Reading a nanobody interface on a YCII-related domain, step by step

Target, the YCII-related domain-containing protein from Helicobacter (possibly one domain of it): MANLFIIEVNYTASLEVIDSIVGEHRAYLAKGYEQGFLLASGPRNPKTGGIIIGRFPSLESVQEFTKNDPYNLKNAATYNIIEFSPVLHNEAINGFCGK

Binder, a nanobody, as it stands at the start: QVQLVESGGGLVQAGGSLRLSCAASGFTIKSANQAWYRQAPGKEREWVAAIYANGGSTRYADSVKGRFTISRDNAKNTVYLQMNSLKPEDTAVYYCNVNLWESSTNQEIYWGQGTQVTVSA

Here is the predicted structure of the unmutated complex.
């Protein structure tokens, strides 16, 4: 059973700058959804950043994934990574959690 | 301690050139991405250019493409911004920054204090 990762995206630029990048960011994330790494993502409330939830083989692979995020490419955000074991989860995501 | 110190700003006439430096200590610039931002009076900071750890590739804002060049000298641990064909619209405080993994799970941003560039008509 692979662990899940929460990637906290913390904006370090203004929302105007963030909004100018968000299209490219979402296009980058679309690749992660297509490849099966990503479960869900979106902006936080309040809009100080975003959350990305996915499965990855290691912490290092999460860091590698963030390198090519357009927010990272412009140093417009920083990342905090939280790894957890999904010992309890909704059955709708059994396939994602490797049941 | 991570520190970034910008220098090389000043007053220059339109059409002129300046070279900004961002001297880094507390980390190795080759291992991280660095960016230049600028902030004109009454405006928000805007991204200008970046240089990346992975092979040192570069990107530029459309407003500066062809006029500005970001580079680095790994031996001096310093990032540069060569600014040519300067326009009054380039007048701003220029900042460099870096995002560093302070642990395997936490990334932090560090900014320099900035250097003033003033381009007279």
């Amino acid at each position: 059973m692979a662990n899940l990762f929460i990637i906290e995206v913390n904006y370090t630029a203004s929302l105007e700058v963030i909004d100018s990048i968000v299209g490219e960011h979402r296009a980058y994330l679309a690749k992660g959804y297509e490849q099966g790494f990503l479960l869900a993502s979106g902006p936080r409330n309040p809009k100080t950043g975003g959350i990305i939830i996915g499965r990855f083989p290691s912490l290092e692979s999460v860091q590698e994934f963030t390198k090519n995020d357009p927010y990272n490419l412009k140093n417009a955000a920083t990342y905090n990574i939280i790894e957890f074991s999904p010992v309890l989860h909704n059955e709708a995501i059994n396939g994602f959690c490797g049941k | 301690q991570v520190q970034l110190v910008e220098s090389g700003g000043g007053l220059v006439q339109a059409g002129g050139s300046l070279r900004l430096s961002c001297a880094a200590s507390g980390f190795t610039i080759k291992s991280a991405n660095q960016a230049w931002y600028r902030q004109a009076p009454g405006k928000e900071r805007e991204w200008v250019a970046a240089i990346y750890a992975n092979g040192g590739s570069t990107r530029y804002a459309d407003s500066v493409k062809g006029r500005f060049t970001i580079s680095r000298d790994n031996a001096k641990n310093t990032v540069y911004l060569q600014m040519n064909s300067l326009k009054p619209e380039d007048t701003a405080v220029y900042y460099c920054n870096v995002n560093l993994w302070e642990s395997s799970t936490n990334q932090e941003i560090y900014w320099g204090q900035g250097t003033q560039v003033t381009v007279s008509a």

Residues are numbered sequentially along each chain shown, not by an antibody scheme. The structures here are computer models, and every statement about binding is a prediction drawn from them, not a measurement.

The site on the target combines a strand, Ala77 to Ile81, with the loop residues Asn75 and Ala76 just before it, the helix end at Asn72 to Lys74, a second helix carrying Leu59, Glu60 and Gln63, and a loop around Thr12 to Ser14. The binder's CDR3 does most of the work. Its Thr105 and Gln107 pair backbone to backbone with target Ile81 and Tyr79, its Trp101 packs on Gln63 and Ile81, and its Asn97 and Asn99 meet Asn75. CDR1 also reaches Asn75, while Tyr52 in CDR2 sits on Leu73.

Each step below applies one or more mutations to the current lead, which at first is the starting design.

Step 1. The mutations are isoleucine in place of Ala35, glutamine in place of Asn97 and serine in place of Thr105. Predicted binding is much weaker, and the starting design remains the current lead. In that lead, Ala35 packs on target Asn75, Asn97 hydrogen bonds to the same residue, and Thr105 packs on Leu59 and Ile81. The mutant has no reliably modelled pose, so its contacts cannot be read. Isoleucine is much bulkier than alanine and may crowd Asn75, but the three changes cannot be separated.

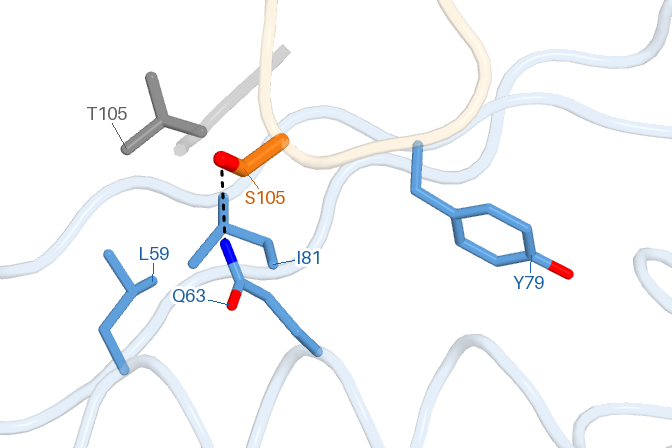
Serine in place of binder Thr105, near target Leu59, Gln63, Tyr79 and Ile81; the old side chain is gray, the new one orange and the target blue. Dashes in these pictures mark polar contacts in a single prediction; the text goes by what most predictions agree on, which may be fewer bonds.

Step 2. Here serine takes the place of Gly55, alanine that of Ser104 and glycine that of Ile109. The prediction is much weaker binding, so the current lead stands. Gly55 has no steady contact to lose. Ser104 packs on target Leu59 and its backbone bonds to Gln63, while Ile109 packs on Thr12 and Thr78. The model finds no trustworthy placement for the mutant. Glycine has no side chain with which to pack on the two threonines, a plausible part of the loss.

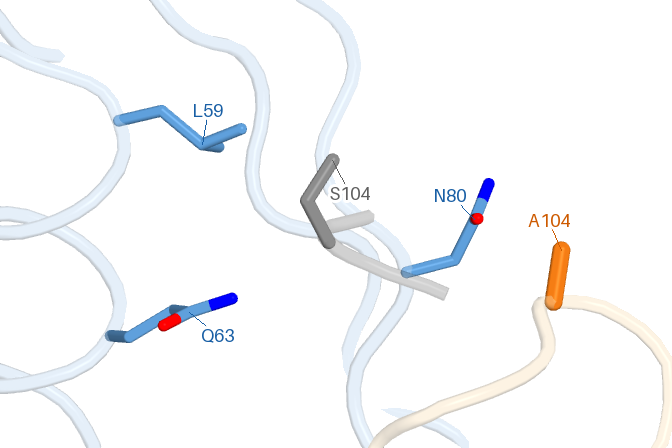
Alanine in place of binder Ser104, laid onto the earlier design's pose, near target Leu59, Gln63 and Asn80.

Step 3. Serine in place of Asn97, threonine in place of Ser103 and glycine in place of Ser104 come together. Predicted binding is weaker, and the lead does not change. Ser97 still hydrogen bonds to target Asn75, now through its backbone as well. Gly104 keeps its backbone bond to Gln63 but no longer packs on Leu59, probably because it has no side chain. Thr103 loses a slight touch on Gln63, and Tyr52 loses its bond to the backbone of Leu73. New bonds from Asn99 and Gln107 to Asn72 do not make up the difference.

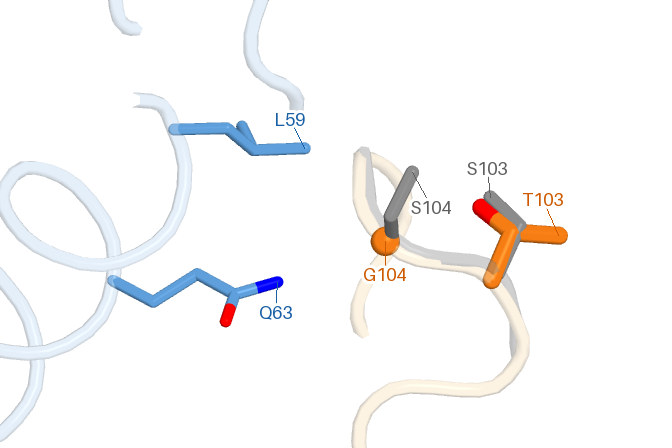
Glycine in place of binder Ser104 and threonine in place of Ser103, near target Leu59 and Gln63.

Step 4. This step brings tyrosine in place of Asn99, threonine in place of Ser103 and aspartate in place of Asn106. Binding is predicted to be much weaker; the current lead is kept. Asn99 had packed on target Asn75 and bonded to the backbone of Ala77, whereas Ser103 and Asn106 made only light contacts. No dependable pose emerges for the mutant. Tyrosine is far larger than asparagine and may not fit the same space, though the other two changes could share the blame.

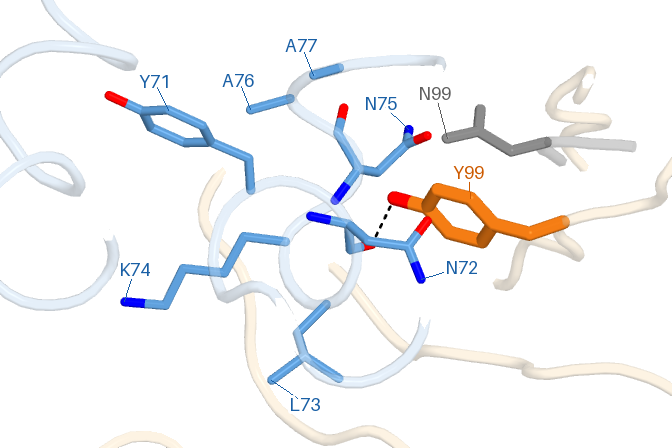
Tyrosine in place of binder Asn99, near target residues Tyr71 to Ala77.

Step 5. A single mutation is tested, phenylalanine in place of Trp101. Predicted binding is much weaker, so the lead is unchanged. Trp101 packs on target Gln63 and Ile81, and with phenylalanine the model loses its confident pose altogether. Because nothing else changes, the effect belongs to this position. Phenylalanine is aromatic too, but smaller, so it probably covers less of the target's surface.

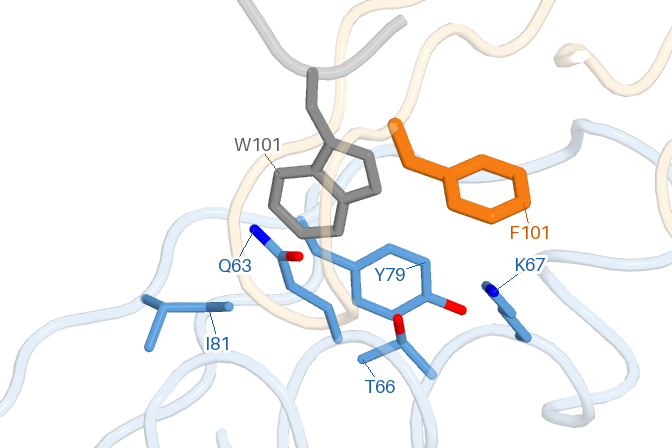
Phenylalanine in place of binder Trp101, laid onto the earlier design's pose, near target Gln63, Thr66, Lys67, Tyr79 and Ile81.

Step 6. Again there is one mutation, serine in place of Ile109. Predicted binding is stronger, and this design becomes the current lead. Ile109 had packed on target Thr12 and Thr78; Ser109 keeps only Thr12, while Asn99 now packs on Thr78. A small polar side chain may simply suit these polar neighbors better than a greasy one.

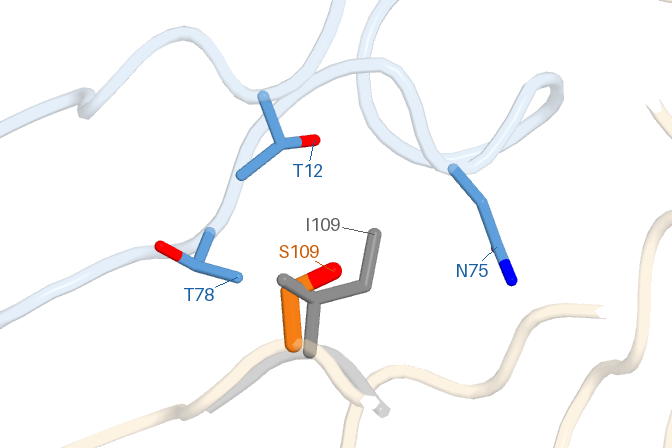
Serine in place of binder Ile109, near target Thr12, Asn75 and Thr78.

Step 7. Leucine in place of Asn97, proline in place of Asn99 and arginine in place of Ser103 are added to the new lead. The result is much weaker predicted binding, and the lead stays put. Both asparagines had hydrogen bonds to the target, Asn97 to Asn75 and Asn99 to the backbone of Ala77. The mutant's pose is too uncertain to interpret. Neither leucine nor proline has a side chain able to hydrogen bond, which may explain part of the drop.

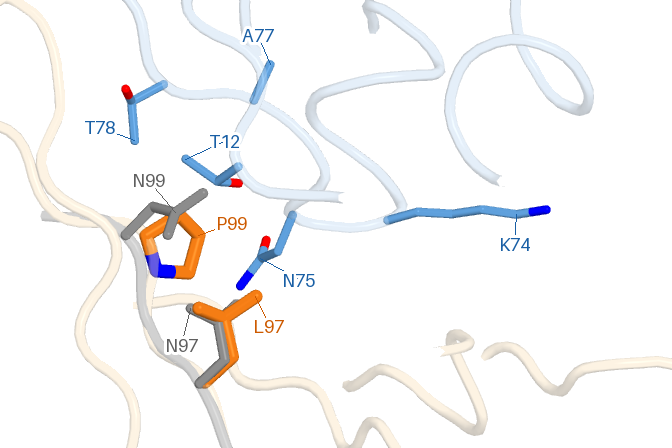
Proline in place of binder Asn99 and leucine in place of Asn97, laid onto the earlier design's pose, near target Thr12, Lys74, Asn75, Ala77 and Thr78.

Step 8. The mutations are glycine in place of Ser104, arginine in place of Asn106 and asparagine in place of Gln107. Predicted binding is much weaker, and the lead is retained. Gly104 keeps the backbone bond to target Gln63, and Arg106 touches Tyr79 and Asn80 as lightly as before. Asn107 keeps its backbone pairing with Tyr79 but loses the side-chain bond to that residue's backbone, perhaps because asparagine is shorter. Asn99 also stops packing on Thr78. These modest changes do not fully explain so large a drop.

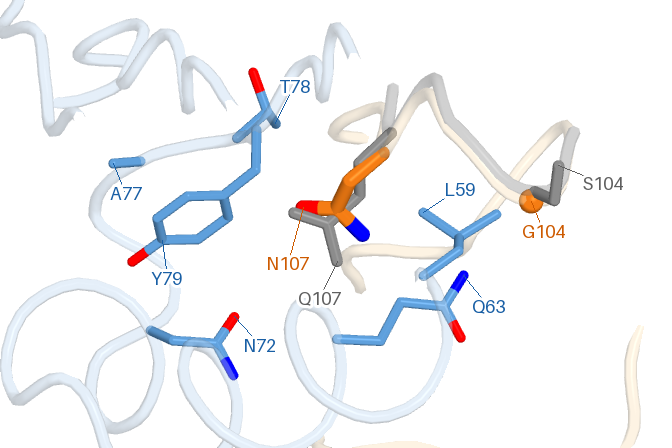
Asparagine in place of binder Gln107 and glycine in place of Ser104, near target Leu59, Gln63, Asn72, Ala77, Thr78 and Tyr79.

Step 9. Histidine in place of Ala35, alanine in place of Asn99 and serine in place of Thr105 are combined. Binding is predicted to be much weaker, leaving the lead as it was. His35 still packs on target Asn75, and Ser105 keeps every contact Thr105 made. Ala99, however, has no steady contact, the backbone bond from Asn33 to Asn75 disappears, and Ser109 leaves Thr12. Alanine is small and cannot hydrogen bond through its side chain, so it probably cannot stand in for Asn99.

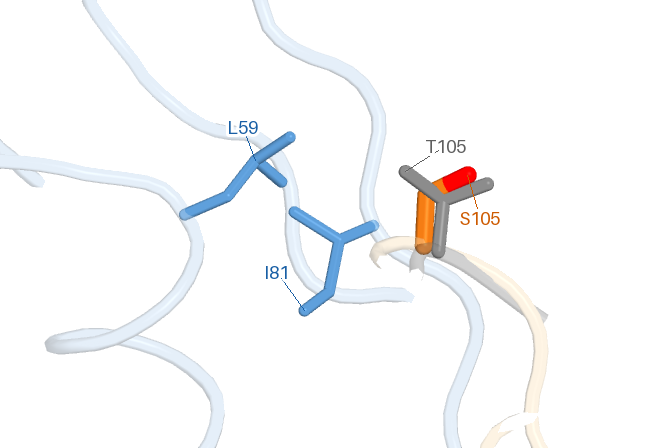
Serine in place of binder Thr105, near target Leu59 and Ile81.

Step 10. Aspartate in place of Ser103, threonine in place of Ser104 and tyrosine in place of Gln107 are tried as a set. Predicted binding is much weaker, and the current lead holds. Gln107 had packed on target Thr78 and Tyr79 and bonded to the backbone of Tyr79; the mutant offers no credible pose to compare. Tyrosine puts a bulky ring where a slimmer amide side chain had been, which may disturb the fit.

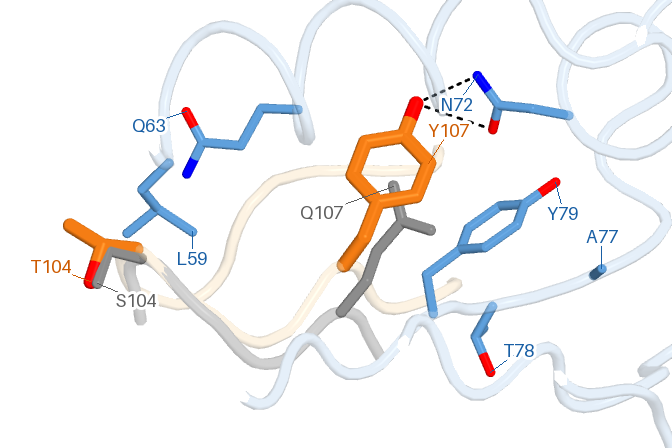
Tyrosine in place of binder Gln107 and threonine in place of Ser104, near target Leu59, Gln63, Asn72, Ala77, Thr78 and Tyr79.

Step 11. Tryptophan in place of Tyr52, asparagine in place of Val98 and phenylalanine in place of Ser104 enter together. The prediction is much weaker binding, with no change of lead. Tyr52 had packed on target Leu73 and bonded to its backbone, Val98 had grazed Asn75, and the backbone of Ser104 had bonded to Gln63. No pose can be trusted here. Tryptophan is larger than tyrosine and may not fit over Leu73, but no single change can be blamed.

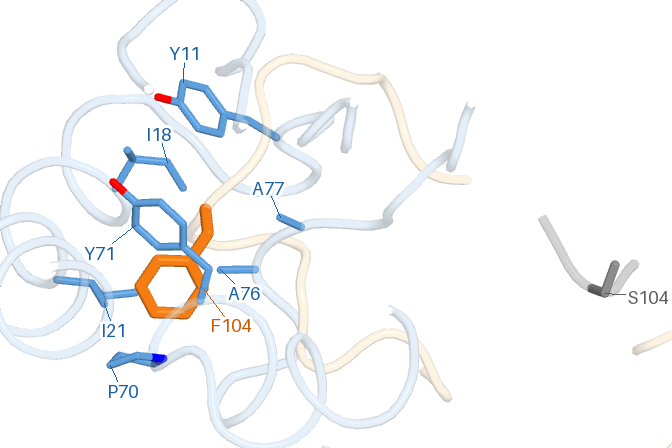
Phenylalanine in place of binder Ser104, laid onto the earlier design's pose, near target Tyr11, Ile18, Ile21, Pro70, Tyr71, Ala76 and Ala77.

Step 12. This time the mutations are methionine in place of Arg59, leucine in place of Asn99 and tyrosine in place of Glu108. Predicted binding is weaker, so the lead carries on. Leu99 still packs on target Asn75 but loses Thr78 and the bond to the backbone of Ala77, as expected of a side chain that cannot hydrogen bond. Met59 and Tyr108 make only slight contacts, like the residues they replace. Trp101 no longer packs on Tyr79, while Asn106 gains a bond to Asn80.

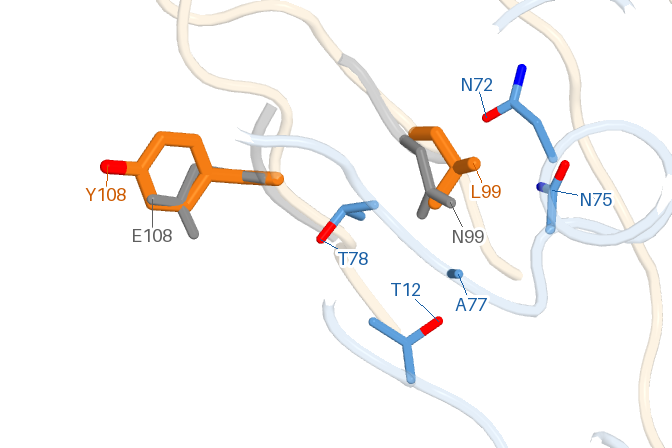
Leucine in place of binder Asn99 and tyrosine in place of Glu108, near target Thr12, Asn72, Asn75, Ala77 and Thr78.

Step 13. Only one residue changes, with glutamine in place of Arg59. Predicted binding is essentially unchanged, and the lead is not replaced. Arg59 had brushed target Leu73; Gln59 brushes Lys74. Tyr52 loses its bond to the backbone of Leu73, but the backbone of Asn97 gains one to Asn75, so loss and gain may roughly cancel. The positive charge at this position seems dispensable.

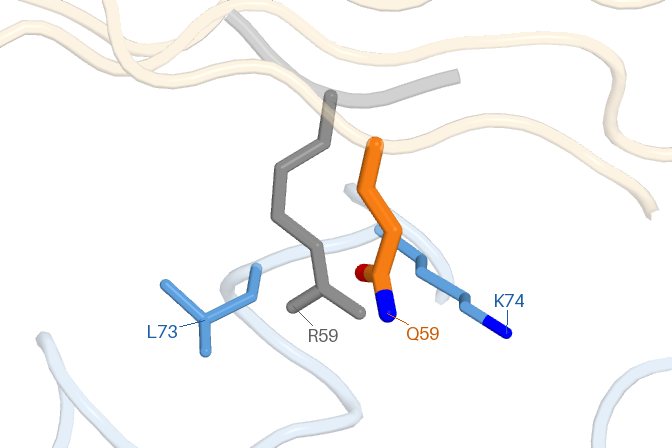
Glutamine in place of binder Arg59, near target Leu73 and Lys74.

Step 14. Leucine in place of Asn99 is now tested alone. Predicted binding is about the same, and the lead remains. Leu99 again loses the backbone bond to target Ala77 and the packing on Thr78 but stays on Asn75, and Trp101 again leaves Tyr79. The backbone of Asn97 gains a bond to Asn75, which may compensate. The weakening in Step 12 therefore probably needs one or both of its other mutations.

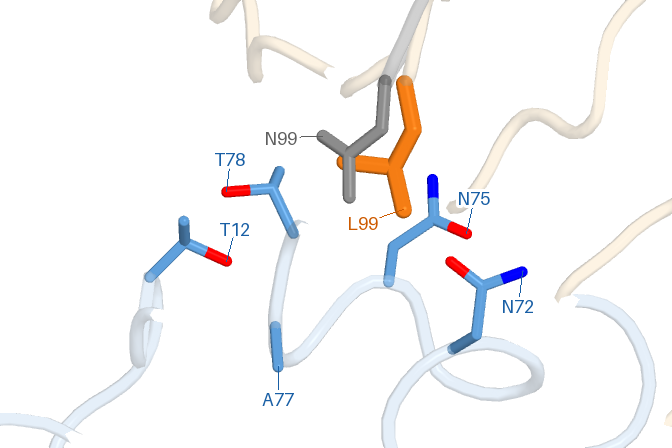
Leucine in place of binder Asn99 by itself, near target Thr12, Asn72, Asn75, Ala77 and Thr78.

Step 15. Arginine in place of Asn33, proline in place of Asn97 and serine in place of Asn99 make up this step. Predicted binding is much weaker; the lead is untouched. All three asparagines had touched target Asn75, Asn33 through its backbone. The model cannot place the mutant with confidence. Proline's side chain cannot replace the hydrogen bond from Asn97, one likely cost among several possible ones.

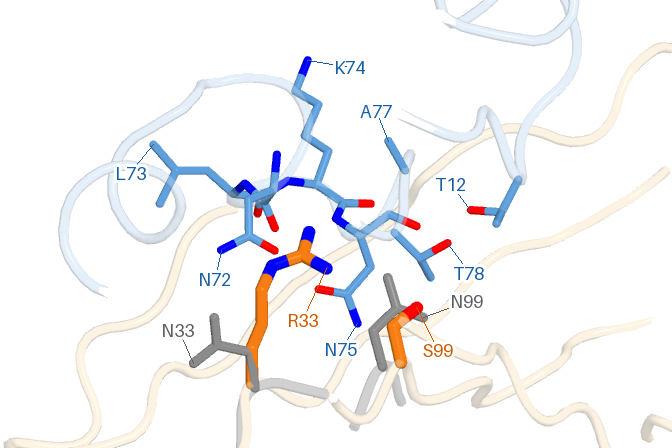
Serine in place of binder Asn99 and arginine in place of Asn33, laid onto the earlier design's pose, near target Thr12, Asn72 to Asn75, Ala77 and Thr78.

Step 16. Valine in place of Asn33, glycine in place of Tyr52 and asparagine in place of Ser104 are introduced. Binding is again predicted to be much weaker, and the lead survives. Tyr52 had both packed on target Leu73 and bonded to its backbone. Glycine has no side chain to do either, which probably hurts, although the mutant's pose is too unsure to show it.

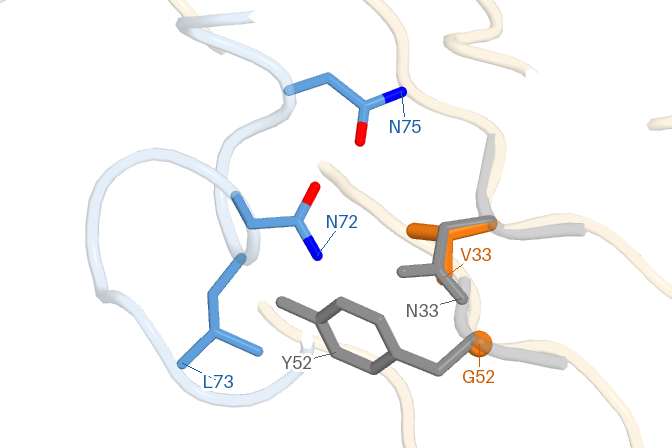
Valine in place of binder Asn33 and glycine in place of Tyr52, laid onto the earlier design's pose, near target Asn72, Leu73 and Asn75.

Step 17. The mutations are glycine in place of Asn54, lysine in place of Ser104 and threonine in place of Asn106. Predicted binding is stronger, and all three carry forward in a new current lead. Position 54 has no steady contact before or after. Lys104 keeps the backbone bond to target Gln63, and Thr106 turns a glancing touch on Asn80 into a hydrogen bond. That polar match may help, but the step does not isolate it.

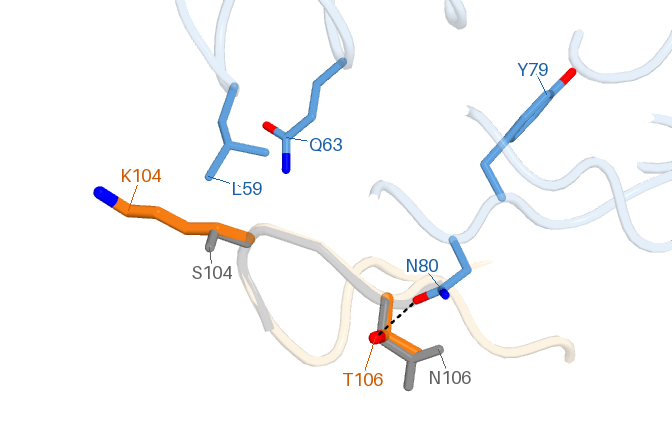
Lysine in place of binder Ser104 and threonine in place of Asn106, near target Leu59, Gln63, Tyr79 and Asn80.

Step 18. Leucine in place of Thr105, valine in place of Gln107 and threonine in place of Ser109 are applied to that lead. Predicted binding is much weaker, and the lead stays. Thr105 and Gln107 had paired with the target strand at Ile81 and Tyr79, and Ser109 had packed on Thr12. The mutant yields no convincing pose. Valine cannot supply the side-chain hydrogen bond that Gln107 makes to the backbone of Tyr79, a probable contributor.

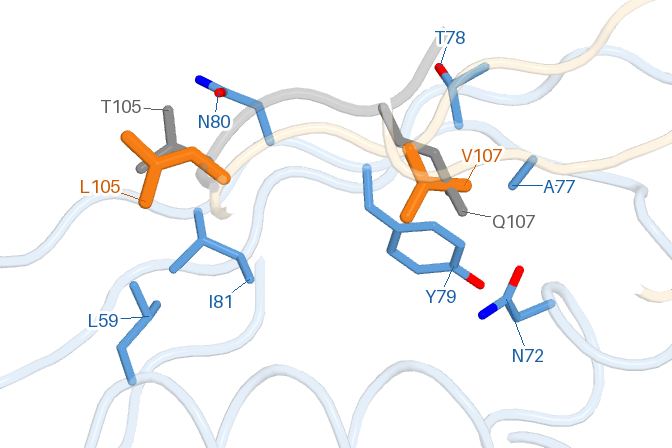
Leucine in place of binder Thr105 and valine in place of Gln107, near target Leu59, Asn72 and Ala77 to Ile81.

Step 19. Isoleucine in place of Gln34, lysine in place of Arg59 and valine in place of Glu102 are combined. Predicted binding is stronger, and the design with all three becomes the lead. Ile34 touches target Asn75 as faintly as Gln34 did. Lys59 gives up a salt bridge with Glu24, along with a like-charge approach to Lys74, and position 102 has no steady contact either way. Lys104 now packs on Leu59, but the contacts do not clearly explain the gain.

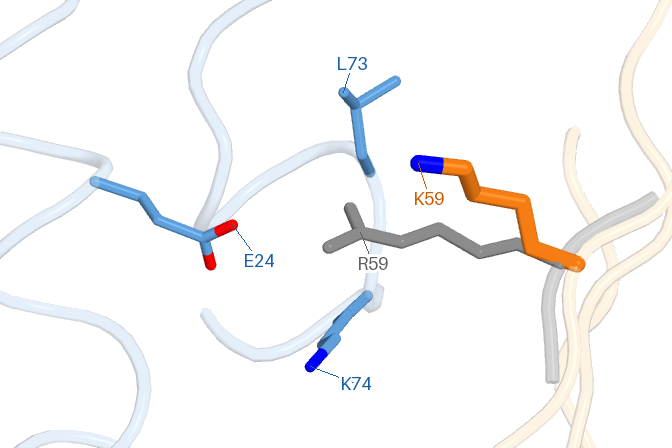
Lysine in place of binder Arg59, near target Glu24, Leu73 and Lys74.

The last lead is the best design overall, with much stronger predicted binding than the starting design. It carries Ile34, Gly54, Lys59, Val102, Lys104, Thr106 and Ser109. In its model, Lys104 packs on target Leu59 and forms a salt bridge with Glu60, and Thr106 bonds to Asn80.

Best design: QVQLVESGGGLVQAGGSLRLSCAASGFTIKSANIAWYRQAPGKEREWVAAIYAGGGSTKYADSVKGRFTISRDNAKNTVYLQMNSLKPEDTAVYYCNVNLWVSKTTQESYWGQGTQVTVSA

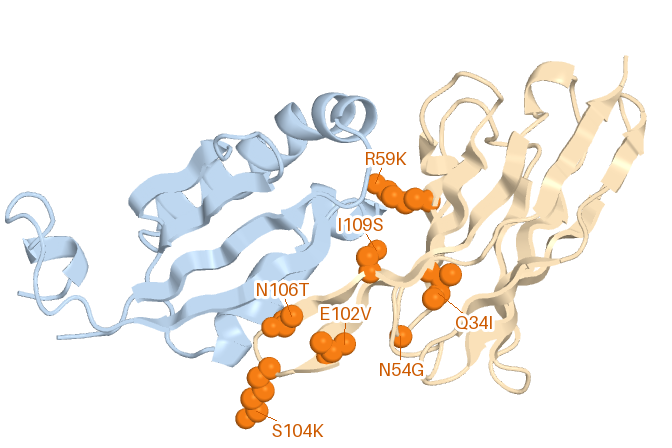
The whole final complex, with the target pale blue, the binder pale orange and the side chains that differ from the start shown as orange spheres.

What this target wants from a binder, as far as the predictions go, is a CDR3 that lies along its strand and keeps its polar partners. The clearest single requirement is tryptophan at 101, over Gln63, Tyr79 and Ile81; even phenylalanine is predicted to cost a great deal. At 107 the predictions favor glutamine, since asparagine, tyrosine and valine all appear in much weaker designs, though always with other changes. Threonine at 105 is the safe choice: serine can keep its contacts, yet neither serine nor leucine was tested alone.

Around target Asn75, the predictions favor small alanine at 35 and asparagine at 33 and 97, again with evidence only from combined mutations. Position 99 is more forgiving, because leucine alone matches asparagine, while tyrosine, proline, alanine and serine occur only in weaker combinations. Tyrosine at 52 suits Leu73, and both tryptophan and glycine there came in losing sets.

At 109 a small polar serine is favored over isoleucine, the best-isolated gain. Lysine at 104, near Glu60, and threonine at 106, near Asn80, fit their neighbors' chemistry, but their separate shares are unknown. Position 59 tolerates glutamine, and lysine there belongs to the best design. The main things to avoid are shrinking Trp101, stripping hydrogen-bonding side chains from the strand-facing loop, and changing several contact residues at once.